The surface this nanobody covered was made mostly of β-strands, with some loop and helix residues, and mixed oily side chains with acidic ones. It belonged to an outer membrane protein beta-barrel domain-containing protein from Vibrionaceae. All structures and outcomes here were predicted by computer, and real binding may differ.

Target sequence: MKLVQKTLLVASLLSSTALYANALEGHRIGLGFNSTSIDDVAFDSKHSTSGFTLAYGYDINDIVGINLSLNKGSGSELIFDIDTSTFKFDTDIGYTFHMENASIKPYGVLGFAKFKEELSAFGQDVGKWDDSTIFIGVGTRATFNQHFYTDLRLDFMNLKDSGDNIFADQFSFTVGYKF

Starting nanobody: QVQLQESGGGLVQAGGSLTLSCAVSGLDLKVSAVGWFRQAPGKEREFVAAIRWFGGYRYYTDSVKGRFTISRDNAKNTVFLQMNSLKPEDTAVYYCAAVLFVPEDRIDRPDAYDYWGQGTQVTVSS

Numbering runs sequentially along each chain, not by an antibody scheme. Mutations were always in the binder, and the residues named as their contacts belong to the target.

The first mutant was F54→M + Y57→H + P103→S. In CDR2, F54 had rested against the target's E77, F80, I82 and L119, and Y57 against L119, G127, K128 and W129. In CDR3, P103 had touched Q124. The mutant ranked lower than the start and could not be placed reliably on the target. Shrinking both aromatic side chains may have cost too much contact.

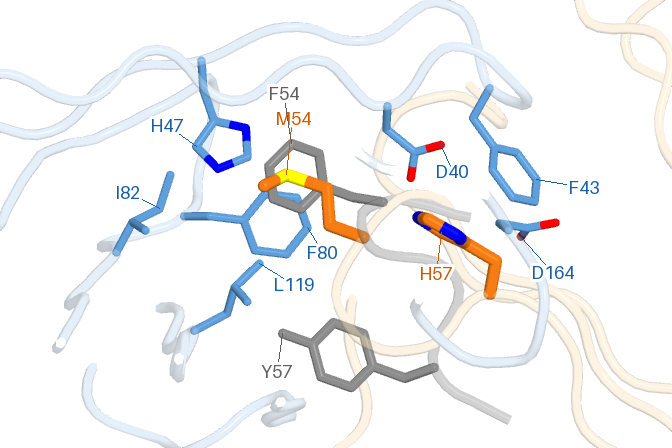
F54→M + Y57→H near the target's F80, I82 and L119, with old side chains gray, new ones orange and target residues blue. Only one of the repeated predictions is pictured each time, with dashes for its possible hydrogen bonds; the discussion ignores those that don't recur across predictions.

G55→W + F101→H replaced a glycine that grazed D161 and a CDR3 phenylalanine lying against A121, F122 and V126. Predicted binding was far weaker, with no trustworthy arrangement of the complex. Tryptophan may have been too bulky, or histidine too polar for those oily neighbors.

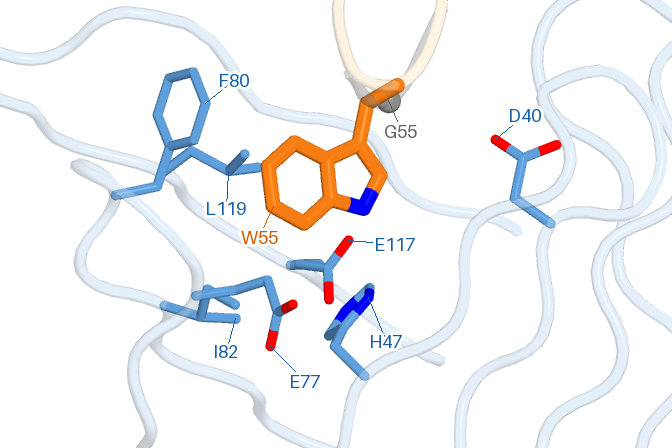
G55→W with the target's H47, E77, E117 and L119.

In V31→S + G55→L + G56→R, the CDR1 valine had touched L78 and I79, while the glycines only brushed D161 and F43, respectively. This mutant came out far ahead in the prediction and became the running best. R56 formed salt bridges with D40 and D164 and leaned on F43 and D161. L55 reached H47 and L119, S31 met I79 and F80, and the binder's K30 and F54 picked up L78. A positive charge among aspartates was a plausible source of the gain, though all three mutations arrived together.

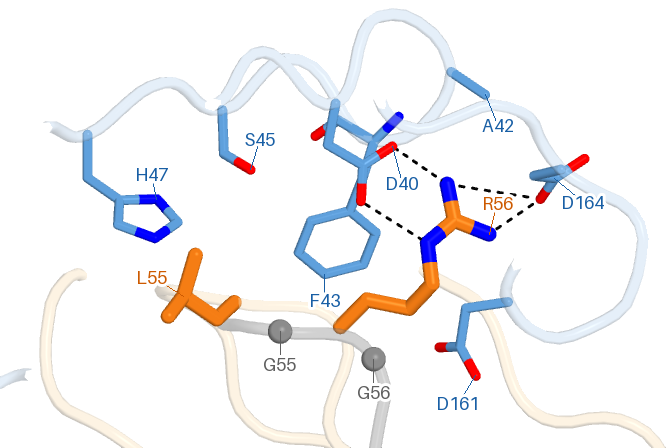
G56→R + G55→L with the target's D40, F43, H47, D161 and D164.

Next came R58→H + L100→W. R58 now only skimmed S162 and D164, and L100 in CDR3 had no lasting contact. Predicted binding was improved, and both mutations were kept. H58 hydrogen-bonded to S162 and W100 settled against I79 and F122, although the binder's L55 lost L119. The broad indole probably covered oily loop residues that leucine had not reached.

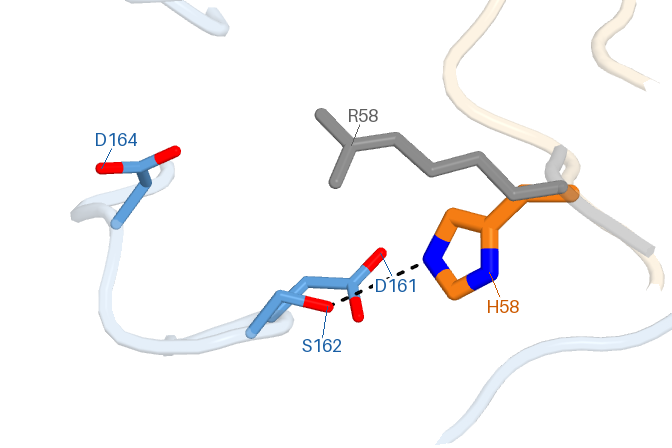
R58→H with the target's D161, S162 and D164.

H58→M + Y59→I altered neighboring hydrogen-bonding residues, the histidine paired with S162 and the tyrosine with the backbone of V126. The mutant ranked below the running best. M58 just grazed F43, and I59 found no regular partner. The binder's L55 gained oily contacts, but F54 lost I82 and L119, and Y57 lost a hydrogen bond to E117. Nonpolar side chains apparently could not replace the polar links.

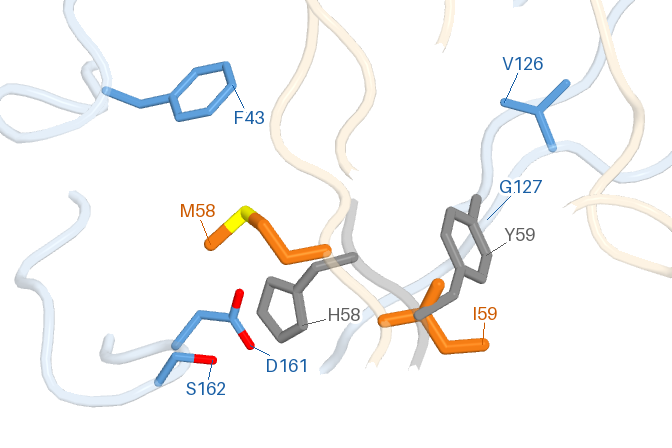
H58→M + Y59→I with the target's F43, V126 and S162.

F54→N + Y57→R + W100→M exchanged three aromatics. F54 had sat among E77, L78, F80, I82 and L119, Y57 had bonded to E117 while lying over L119 and G127 to W129, and W100 had covered I79 and F122. The changes were predicted to destabilize the complex greatly. No dependable binding geometry emerged, perhaps because so much flat, nonpolar surface vanished at once.

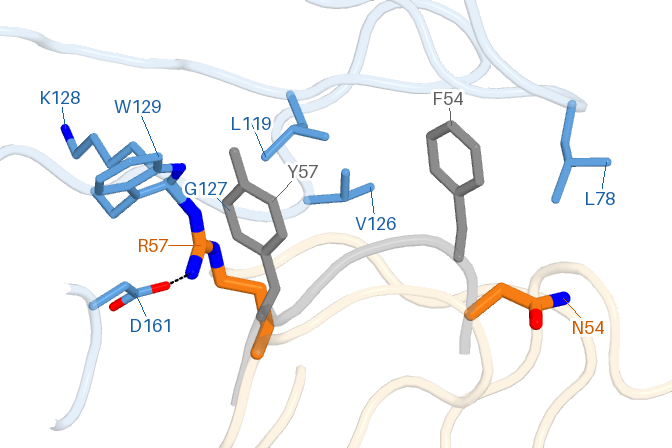
Y57→R + F54→N with the target's L78, L119, K128 and W129.

With L55→R + Y57→W, the residues replaced were a leucine touching H47 and the tyrosine bonded to E117. Predicted binding was weaker. R55 made salt bridges with E77 and E117, and W57 lay along L119 and V126 to K128, bonding to the K128 backbone but leaving E117 and W129. The binder's R56 gained links to D161, while F54 lost I82, and I51 and R72 lost contacts with F43. The new charge pairs seemingly did not repay the disturbance around them.

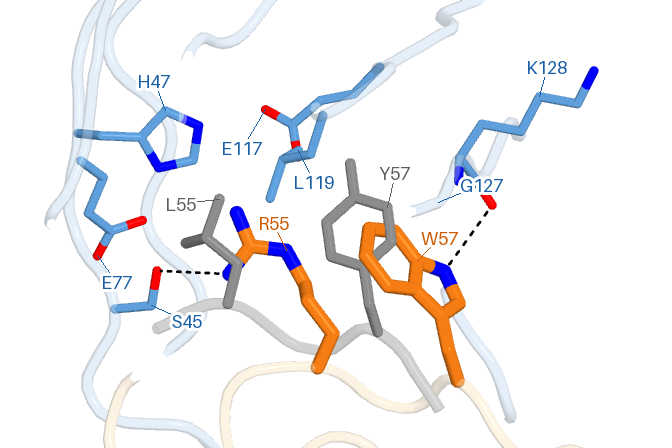
Y57→W + L55→R with the target's H47, E77, E117 and K128.

F54→I + Y57→M put nonaromatic hydrophobic residues in place of the ring beside F80 and I82 and the ring beside E117 and W129. This pair fell far behind in the prediction. I54 held L78 and F80 and made a backbone hydrogen bond to S45, but lost E77, I82 and L119. M57 lost E117 and W129. Oiliness alone appeared insufficient without the reach and shape of the rings.

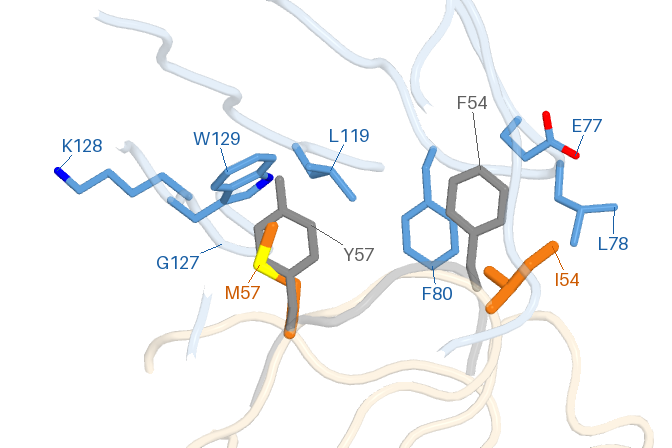
F54→I + Y57→M with the target's L78, F80, L119 and W129.

The same phenylalanine and tyrosine, which both touched L119, were changed in F54→R + Y57→W. The result ranked much lower than the running best. R54 formed a salt bridge with E77 and hydrogen bonds to S45 and the K46 backbone, yet gave up L78, I82 and L119. W57 lay on G127 to W129, without E117 or L119. Polar bonds were probably a poor trade for filling this largely oily site.

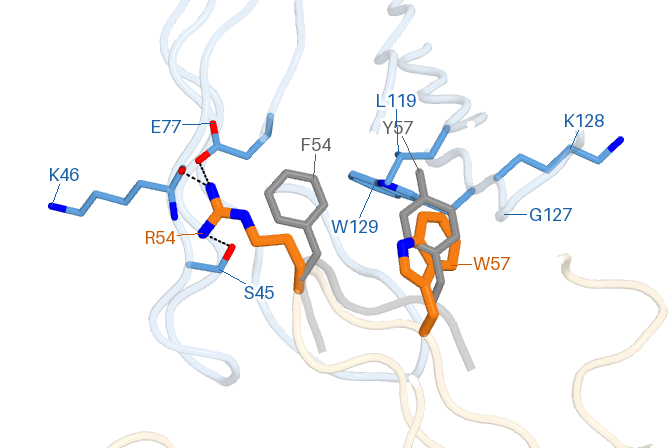
F54→R + Y57→W with the target's S45, E77, L119 and W129.

F101→Y + E104→A turned to CDR3. F101 had nestled against I79, A121, F122 and V126. E104 had touched V126 and made a backbone-to-backbone hydrogen bond with D125, placing its negative charge near that aspartate's. Predicted binding was stronger, making this the new running best. Y101 kept the ring's contacts and added hydrogen bonds to Q124 and the A121 backbone. A104 preserved the backbone bond without the like charge, and the binder's H58 gained a bond to D161. Both the added hydroxyl and the relief of repulsion could have helped.

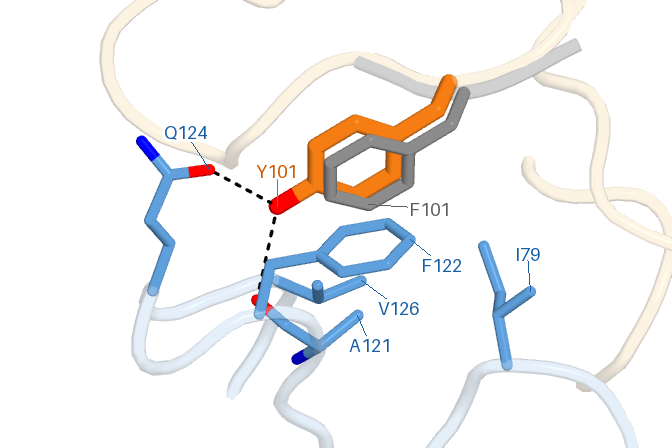
F101→Y with the target's I79, A121, F122, Q124 and V126.

Y101→F + A104→I removed the hydroxyl bonded to A121 and Q124 and enlarged the alanine beside D125 and V126. The mutant came out behind in the prediction. F101 retained the nonpolar contacts and I104 matched alanine's, but the tyrosine's hydrogen bonds disappeared, as did the one from the binder's H58 to D161. This suggested that the hydroxyl mattered, though isoleucine's bulk may also have hurt.

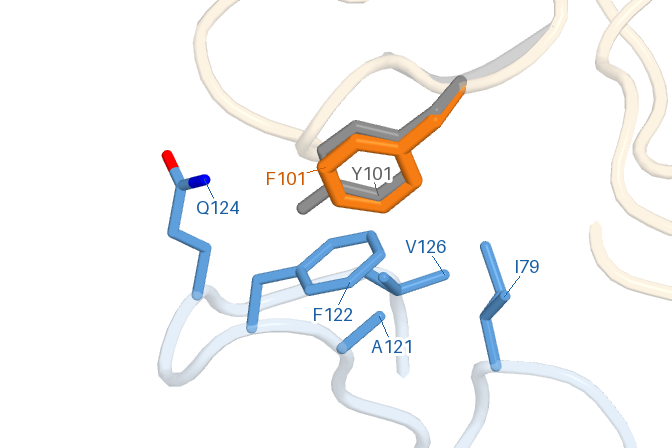
Y101→F with the target's A121, F122 and Q124.

In R52→S + F54→M, the arginine had lain against V126 and bonded to its backbone, and the phenylalanine had occupied the site around F80, I82 and L119. Predicted binding was sharply reduced, and the nanobody's position became uncertain. Serine was probably too short to reach V126, and methionine may have filled the ring's place poorly.

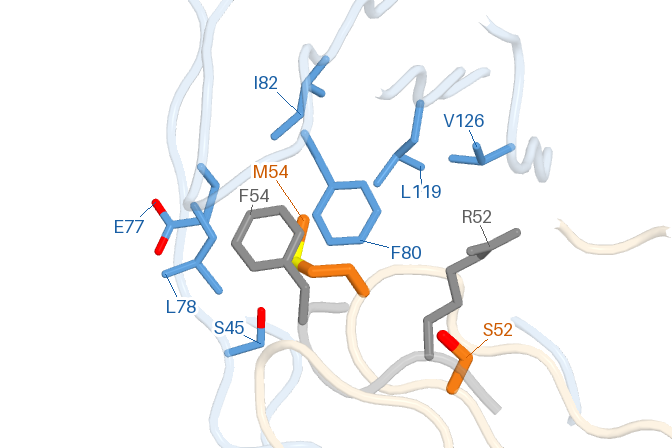
F54→M + R52→S with the target's F80, I82, L119 and V126.

R56→E + Y59→S changed the arginine bridging D40 and D164 and the tyrosine bonded to the V126 backbone. The mutant ranked far lower, and no credible complex was found. Glutamate would be expected to repel the aspartates, and serine lacked tyrosine's reach.

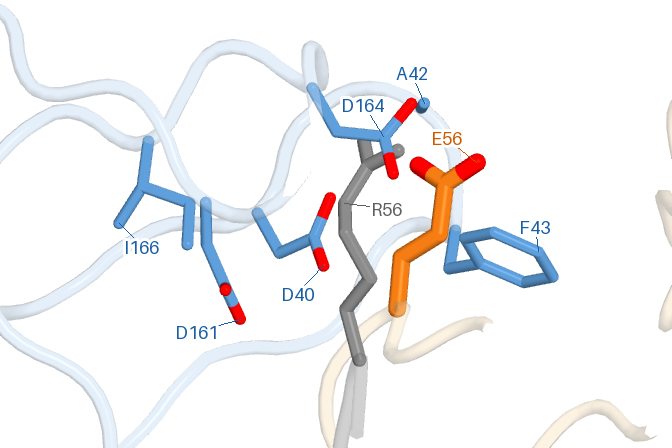
R56→E with the target's D40, F43, D161 and D164.

I51→L + W53→F involved two CDR2 residues near the target's F43, which the isoleucine pressed against and the tryptophan only grazed. The prediction put this mutant behind the running best. F53 still grazed F43, but L51 did not hold it, and the binder's H58 lost its bond to D161. Isoleucine's branching may have suited F43 better.

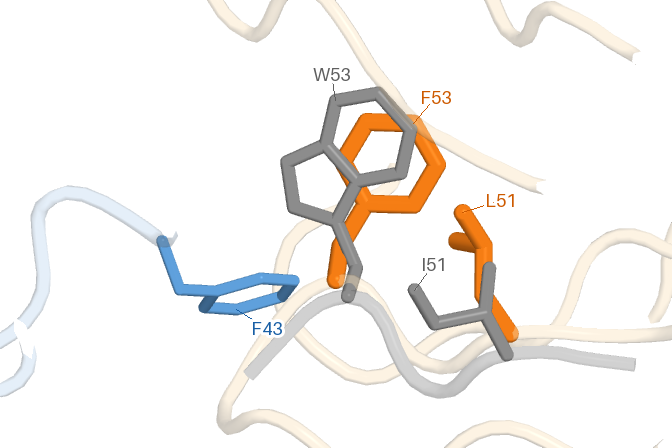
I51→L + W53→F with the target's F43.

I51→A + W53→F replaced the same neighbors of F43. Here predicted binding was much weaker than for the running best. A51 also lacked the F43 contact, and the binder's F54 lost E77, L78 and F80, despite new contacts for L55 and R56. Only position 51 differed from the previous mutant, so the steeper drop pointed to alanine, perhaps too small to support the loop.

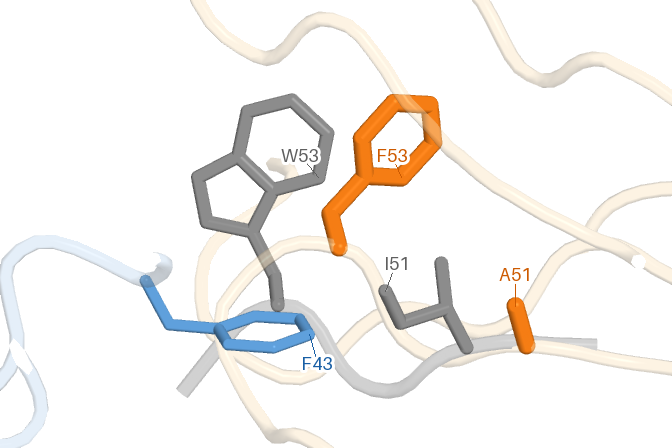
I51→A + W53→F with the target's F43.

R56→G + Y101→F restored two starting residues, removing the arginine paired with D40 and D164 and the hydroxyl bonded to A121 and Q124. This was predicted to destabilize the complex severely. G56 merely brushed F43, F101 kept only its nonpolar contacts, and the binder's H58 lost its bond to D161. Since the earlier mutant carrying Y101→F had fallen less, the missing salt bridges likely explained much of the drop.

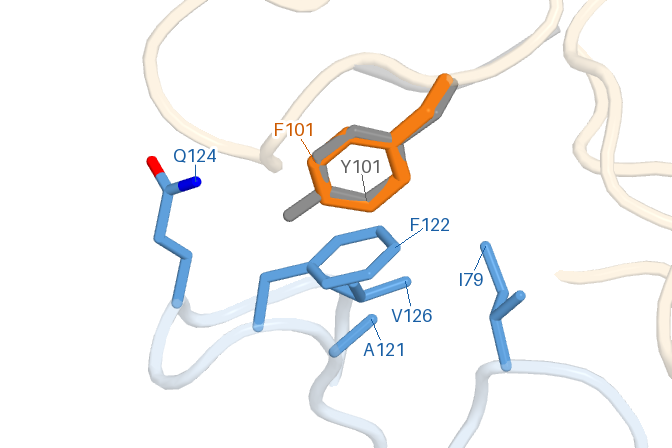
Y101→F with the target's I79, A121, F122, Q124 and V126.

The best design overall carried V31→S + G55→L + G56→R + R58→H + L100→W + F101→Y + E104→A. It ranked far higher than the start, with a confidently predicted interface.

Its sequence: QVQLQESGGGLVQAGGSLTLSCAVSGLDLKSSAVGWFRQAPGKEREFVAAIRWFLRYHYYTDSVKGRFTISRDNAKNTVFLQMNSLKPEDTAVYYCAAVWYVPADRIDRPDAYDYWGQGTQVTVSS

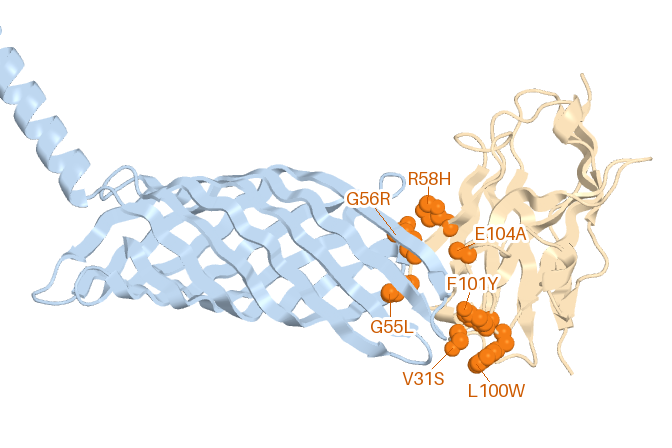
The whole final complex, with the target pale blue, the binder pale orange and side chains that differ from the start as orange spheres.

The predictions favored an interface carried by CDR2 and CDR3, although paired and triple mutations left individual credit uncertain. In CDR2 they favored phenylalanine at 54 against the target's F80, I82 and L119, tyrosine at 57 between E117 and W129, and arginine at 56 for D40 and D164. Supporting these were the binder's I51 against F43, L55 against H47, H58 bonding to D161 and S162, and R52 and Y59 bonding to the V126 backbone. In CDR3 they favored tryptophan at 100 and tyrosine at 101 over the target's I79 and F122, with a small, uncharged residue at 104 beside D125. They argued against losing the rings at 54 and 57, shrinking 51, trading hydrogen-bonding side chains for oily ones, and placing negative charge near the target's aspartates.